Client: The target is a helix-turn-helix domain protein from Phycisphaerae: MQSETRLPESLSNSSDLRVWPARPAAFGELLTPIEAAQYLRLDEIDAHTPASAVRTLNYWRDKRQLKATKFARRVWYRRAELDRFMELKTEQ

The starting nanobody, numbered sequentially, is: EVQLVESGGGLVQAGGSLRLSCAASGSISNFAAGGWYRQAPGKQRVVVASIVGEDLIDYSNSVKGRFTISRDNAKNTVYLQMNSLKPEDTAVYYCWLLVLGRGAYWGQGTQVTVSS

Structure prediction before any mutation:
């Protein structure tokens, strides 16, 4: 279940829908799905919106290749898990 | 330095087929996702197809049933098989590959021209 994600205020204008928030200068230990997507650089896929990037994360979870942490009825990703995931994908 | 090399473009009559290839050169060990965009003259770049992992595949509605995306991990290559080509498929086709944590890499484009 996806946590509540808010679009930037400028997206009340229909021409600005589905833009990425600013990339954090530093990532914490526990990341939202959007932050996890940015950490993996899924936002660099031109056609990816935040919603489609979350779908991509869910695909890897469904394949049991990426683990999420469920907490307070929200989905989070531990930075260490994202690092492990990147290491495994790079080595293959 | 990583470079993507597209090939397989050209001139073809309507109804014909082309196969585009996008091969990574340089030190890419693996890619997590890849895809194709196209840009027709005077128009914005639009999505054609994408593949995430082995089998999460998406197509634009305009190419479903006619185009097929695939990947060859051993060659670090993404393919686009284009069948039943139409004049409206005329565009420059760009590929991209994503390496997790490192970012996306983009090709320079290959021209596809479909004559009526």
């Amino acid at each position: 279940m996806q946590s509540e994600t808010r679009l930037p205020e400028s997206l009340s204008n229909s021409s600005d829908l589905r833009v990425w928030p600013a990339r954090p200068a530093a990532f914490g230990e526990l990341l939202t799905p959007i932050e996890a997507a940015q950490y993996l650089r899924l936002d660099e896929i031109d056609a990816h919106t935040p919603a489609s990037a979350v779908r991509t994360l869910n695909y890897w979870r469904d394949k049991r290749q990426l683990k999420a942490t469920k907490f307070a009825r929200r989905v989070w990703y531990r930075r260490a898990e994202l690092d492990r995931f990147m290491e495994l994908k790079t080595e293959q | 330095e990583v470079q993507l090399v597209e090939s397989g473009g050209g001139l073809v009559q309507a109804g014909g087929s082309l196969r585009l290839s996008c091969a990574a050169s340089g030190s890419i060990s693996n890619f997590a996702a890849g895809g194709w965009y196209r840009q027709a003259p005077g128009k914005q770049r639009v999505v054609v197809a994408s593949i995430v992992g082995e089998d999460l595949i998406d197509y634009s509605n305009s190419v479903k049933g006619r185009f097929t995306i695939s990947r060859d991990n051993a060659k670090n290559t993404v393919y686009l098989q284009m069948n039943s080509l139409k004049p409206e498929d005329t565009a420059v086709y760009y590929c991209w590959l994503l390496v997790l944590g490192r970012g996306a890499y983009w090709g320079q484009g290959t021209q596809v021209t479909v004559s009526s």

Consultant: All the structures and outcomes here come from a prediction model, with no binding measured.

Client: What does D55R in the binder's CDR2 do?

Consultant: It ranks far worse than the starting design, our baseline. Binder D55 forms a salt bridge with target K63 and hydrogen bonds to target Y59. With arginine, the model finds no reliable binding arrangement. Putting a positive charge opposite a lysine is the likely problem.

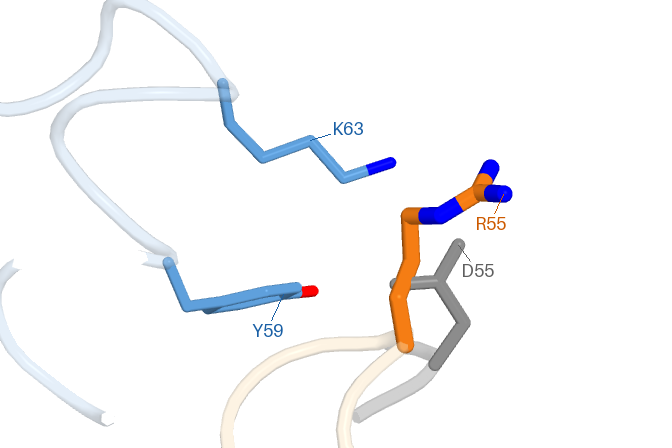
D55R laid onto the baseline's pose near target Y59 and K63, with the old side chain gray, the new one orange and target residues blue. Only one of the repeated predictions is pictured each time, with dashes for its possible hydrogen bonds; the description keeps to bonds found in a majority of the models.

Client: How about L100F in CDR3?

Consultant: Predicted binding is weaker. The leucine rests against target W60, F85, M86 and K89, while phenylalanine keeps only F85 and K89. Despite some new packing elsewhere, binder G101 loses its backbone hydrogen bonds to target L40 and R41. The rigid ring seems to unseat the loop in this setting.

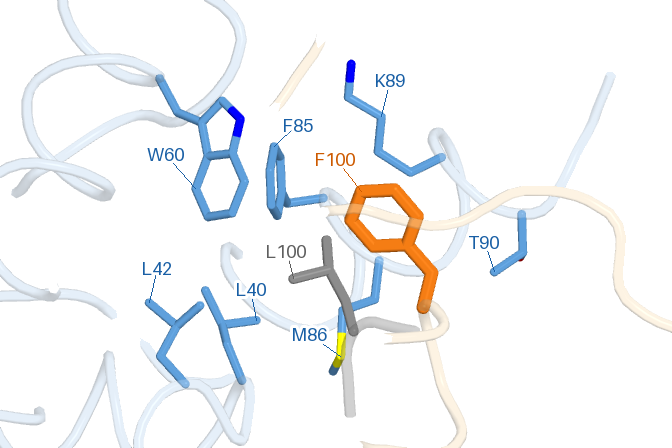
L100F among target L40, W60, F85, M86 and K89.

Client: And A32L+D58Y+W96F+L100W?

Consultant: That mutant ranks far worse, and its placement is too uncertain to read contacts from. In the baseline, binder A32 touches target W60, D58 pairs with target R55, W96 lies against target I45, and L100 occupies the patch around target F85. Removing a charge and resizing three packing residues could each hurt, so I can't single one out.

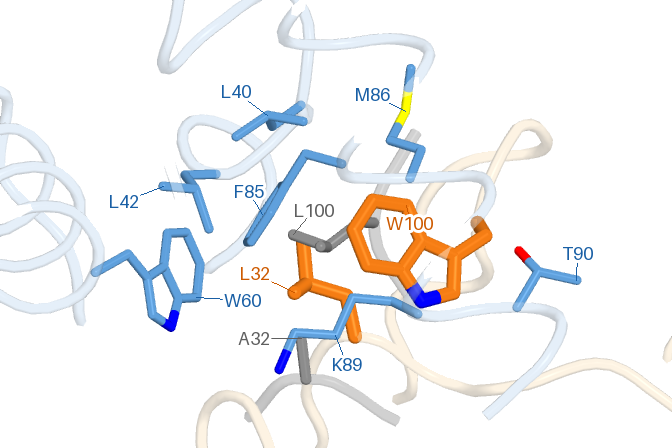
L100W and A32L, with target residues including W60, F85, M86 and K89.

Client: What happens with L98V+L100Y+G101I+G103L, all in CDR3?

Consultant: Predicted binding is much weaker, and no dependable complex emerges. Both leucines provide hydrophobic packing in the baseline, G101 bonds to target L40 and R41 through its backbone, and G103 only skims target R41 and E44. Replacing two glycines with bulky residues may restrict the loop, but the four effects can't be separated.

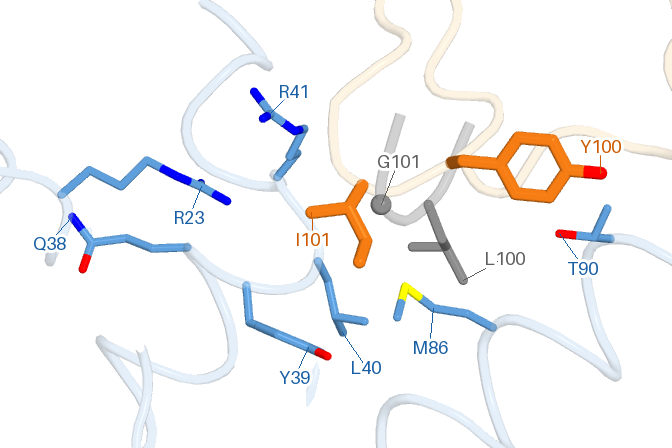
L100Y and G101I laid onto the baseline's pose, near target L40, R41, M86 and T90.

Client: What about L98V alone?

Consultant: It too ranks far worse. Binder L98 reaches target L42 and I45, and with valine the model cannot settle on a pose. Valine is shorter and branches next to the backbone, so it probably covers this hydrophobic surface poorly.

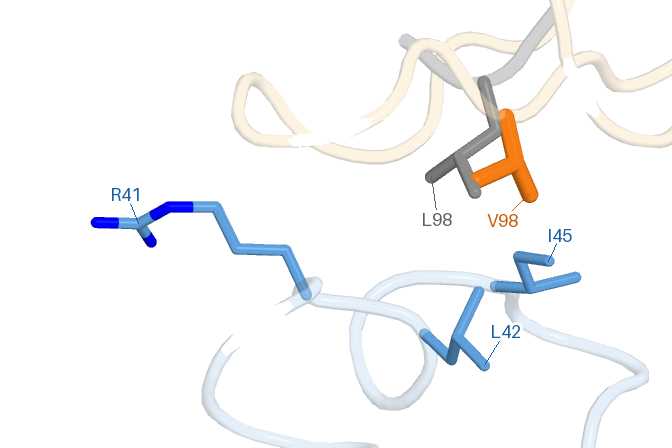
L98V beside target R41, L42 and I45.

Client: How does L56F in CDR2 fare?

Consultant: Worse than the baseline in the ranking. The leucine touches target Y59, and phenylalanine adds target R55, while binder V52 picks up target T56. However, binder G101 again loses its bonds to target L40 and R41. A local gain may come at the price of a poorer fit across the interface.

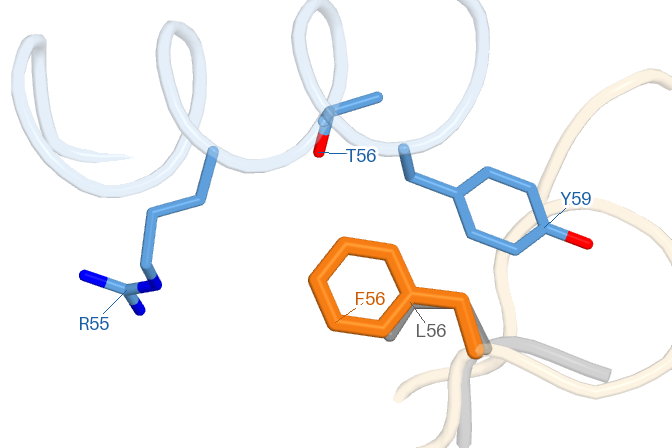
L56F with target R55, T56 and Y59.

Client: What do you make of G53D+L56Y+L100F+G101R?

Consultant: It ranks better and becomes the baseline. In CDR2, where G53 hardly met the target, D53 packs against and hydrogen bonds to target Y59, and Y56 spans target T56 and Y59. In CDR3, F100 keeps all the leucine's partners and adds target L40. Binder R101 gives up the glycine's bond to target L40, retains the one to R41 and leans on M86. Binder R102 also gains a backbone bond to target R41.

No single replacement can take the credit. Since L100F alone ranks worse, its fit appears to depend on the accompanying changes.

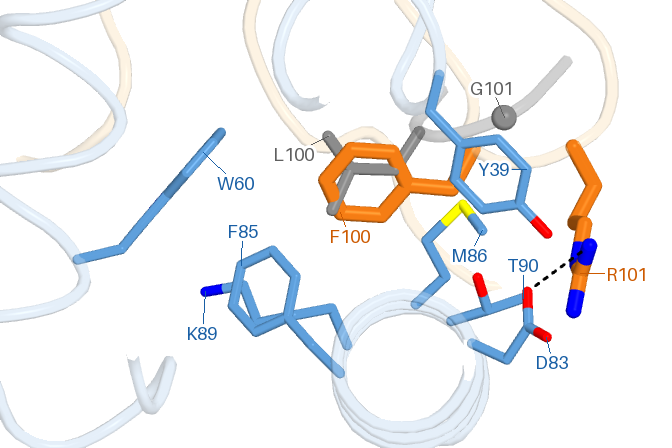
L100F and G101R, with target W60, D83, F85, M86 and K89.

Client: With those four carried forward, what does I57P do?

Consultant: Predicted binding weakens. Neither residue at this CDR2 position makes a lasting target contact, so the effect is probably indirect. Proline constrains the backbone, and nearby binder D55 stops packing against target Y59. A new salt bridge from binder D53 to target K89 evidently does not compensate.

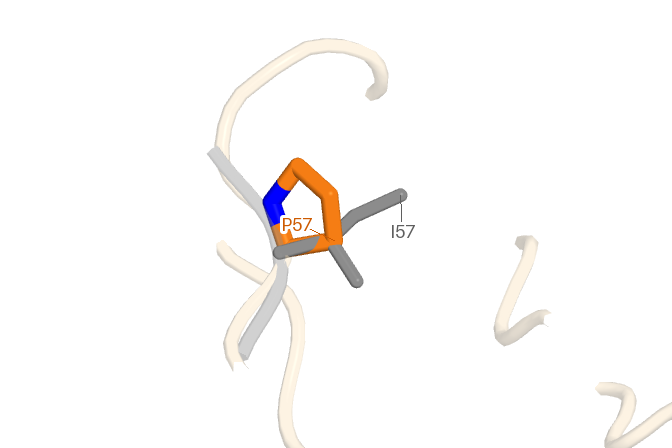
I57P, with no target residue close enough to be drawn.

Client: And D55K?

Consultant: The mutant ranks far worse. The aspartate engages target Y59 and K63, whereas lysine leaves no trustworthy pose. As with arginine, repulsion from target K63 is a reasonable explanation.

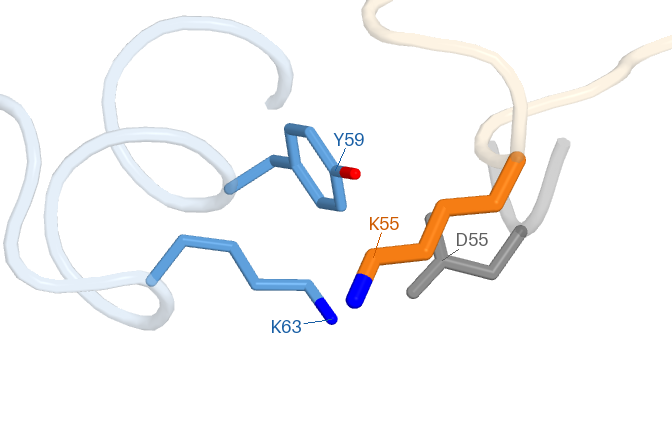
D55K laid onto the baseline's pose, beside target Y59 and K63.

Client: What about A33M in CDR1?

Consultant: Predicted binding is stronger, so M33 joins the baseline. Alanine has no consistent partner, but methionine reaches target H48. Its long, flexible side chain plausibly fills unused space. The gain comes even though binder D55 loses a hydrogen bond to target Y59.

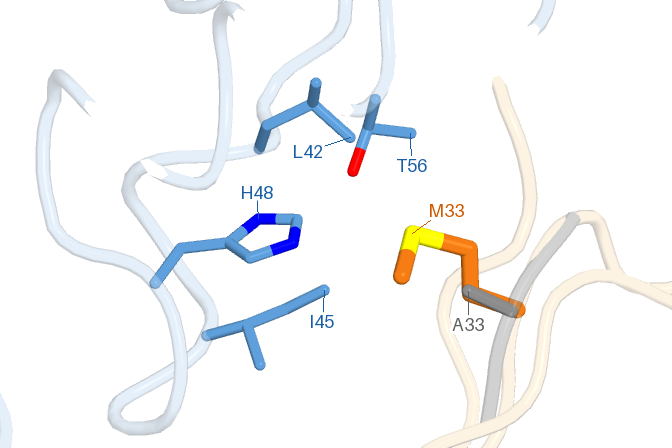
A33M with target L42, I45, H48 and T56.

Client: How does A104N in CDR3 compare?

Consultant: It ranks worse. The alanine packs against target E44 and bonds to it through the backbone. Asparagine hydrogen bonds to target E44 and the backbone of R41, and touches I45. Meanwhile binder L98 and R101 lose their packing and backbone bond, respectively, with target R41. The new polar contacts may disturb more useful ones.

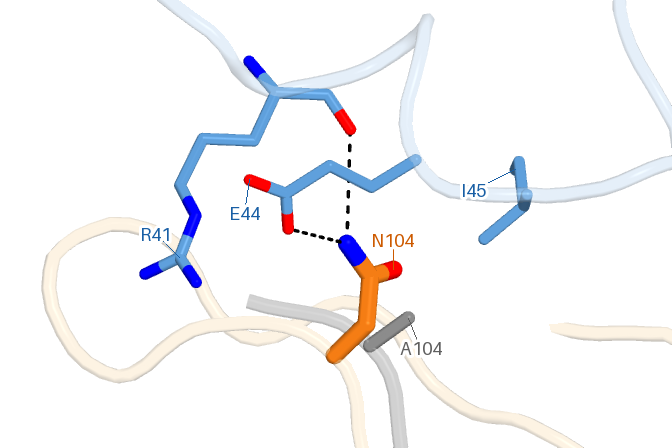
A104N beside target R41, E44 and I45.

Client: What if the binder gets Y56I?

Consultant: Predicted binding falls sharply. Tyrosine covers target T56 and Y59, while isoleucine keeps only Y59. Binder V52 picks up target T56 and binder D53 gains polar contacts with target W60 and K89, so the contacts don't fully explain the size of the drop. Tyrosine's broad ring may suit this helix surface, though phenylalanine's earlier result shows that a ring is no guarantee.

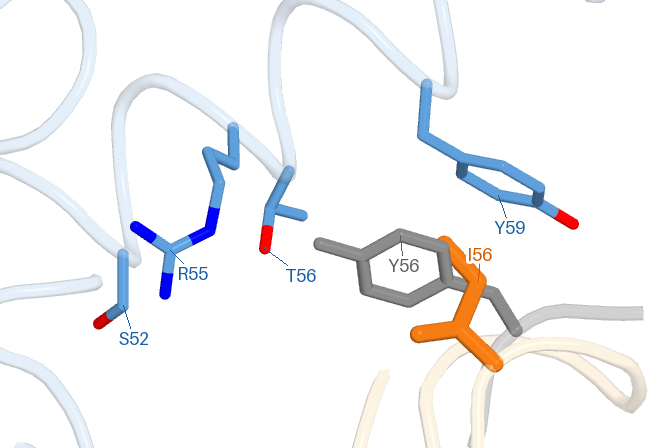
Y56I with target S52, R55, T56 and Y59.

Client: What does L98V do on the present baseline?

Consultant: It ranks worse. Leucine now touches target R41, L42 and I45, and valine reaches only I45. Binder F100 also loses target L40 and W60, and binder R101 loses a salt bridge to target D83. Despite small packing gains elsewhere, shortening this side chain seems to loosen much of CDR3.

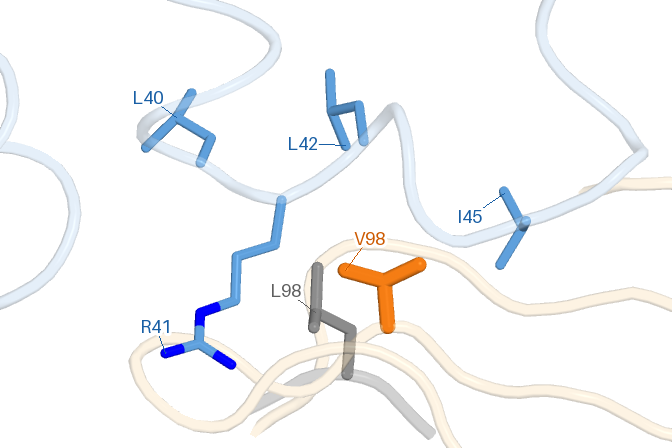
L98V with target L40, R41, L42 and I45.

Client: And V52L+D55M+R102D+A104R?

Consultant: Much weaker predicted binding, with no credible pose to inspect. In the baseline, binder V52 sits against target Y59 and W60, D55 pairs with target K63, and R102 and A104 make backbone bonds to target R41 and E44. Losing the aspartate fits the other results at that position, but any of the four could contribute.

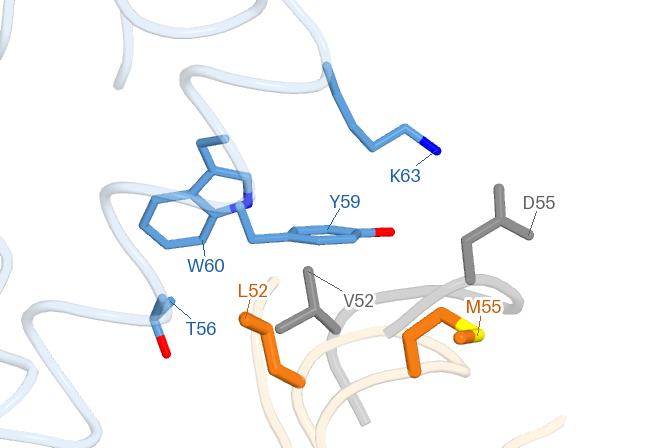
V52L and D55M near target T56, Y59, W60 and K63.

Client: How does L98F+A104T turn out?

Consultant: This pair ranks better, and both replacements enter the baseline. Binder F98 keeps the leucine's partners, target R41, L42 and I45, perhaps covering them more fully. Binder T104 gives up the alanine's contacts with target E44 and only grazes I45. The hydrogen bond to target Y59 passes from binder D53 to D55, and binder R102 loses its bond to target R41. A benefit from the larger ring would fit the valine results, but neither replacement appears alone.

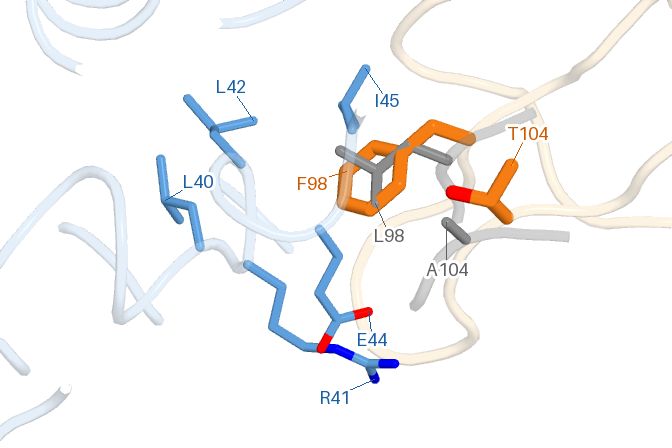
L98F and A104T with target L40, R41, L42, E44 and I45.

Client: What does D55R do in this background?

Consultant: Predicted binding is weaker. The aspartate's hydrogen bond and packing with target Y59 and its salt bridge to K63 give way to an arginine that merely brushes Y59. Binder D53 regains its bond to that tyrosine, but binder M33 loses contact with target I45. The charge mismatch still appears costly.

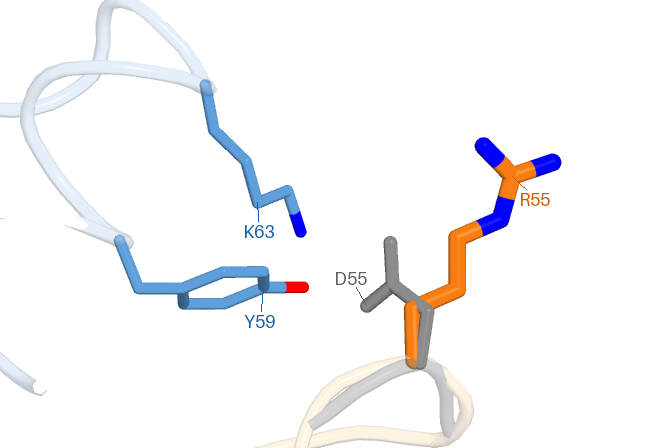
D55R beside target Y59 and K63.

Client: Which design is best overall?

Consultant: The one carrying A33M+G53D+L56Y+L98F+L100F+G101R+A104T. It ranks far better than the start, and its interface is predicted with confidence.

Its sequence is: EVQLVESGGGLVQAGGSLRLSCAASGSISNFAMGGWYRQAPGKQRVVVASIVDEDYIDYSNSVKGRFTISRDNAKNTVYLQMNSLKPEDTAVYYCWLFVFRRGTYWGQGTQVTVSS

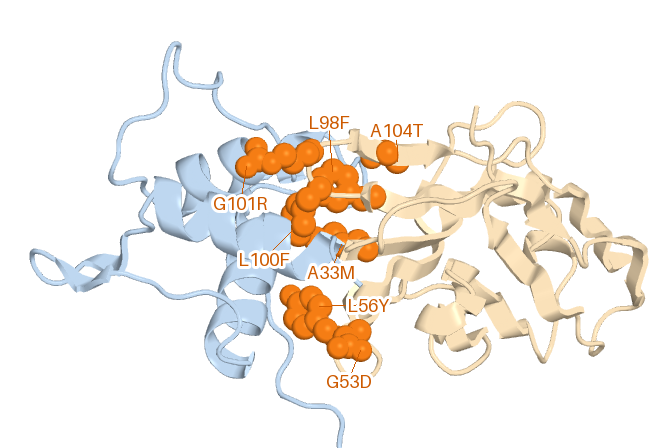
The whole final complex, with the target pale blue, the binder pale orange and side chains that differ from the start as orange spheres.

Client: So what does this target want from a binder?

Consultant: The predictions favor substantial hydrophobic side chains over target L42, I45 and H48: leucine or phenylalanine at binder 98, and methionine at 33, alongside W96. Binder Y37 hydrogen bonds to the adjoining backbone of target D46 and A47.

Around target Y59, they favor aspartate at binder 55, facing target K63, and tyrosine at binder 56, with V52 and D53 packing alongside. The patch formed by target W60, F85, M86 and K89 takes a hydrophobic residue at binder 100. Phenylalanine fits there in the combination that includes R101, which in the best design pairs with target D83 and bonds to the backbone-facing part of the site at R41.

The predictions argue against a positive charge at binder 55, valine at 98, isoleucine at 56, proline at 57 and asparagine at 104. They also discourage judging a replacement by its own new contacts, since several lower-ranked mutants gain locally while losing contacts between CDR3 and target R41.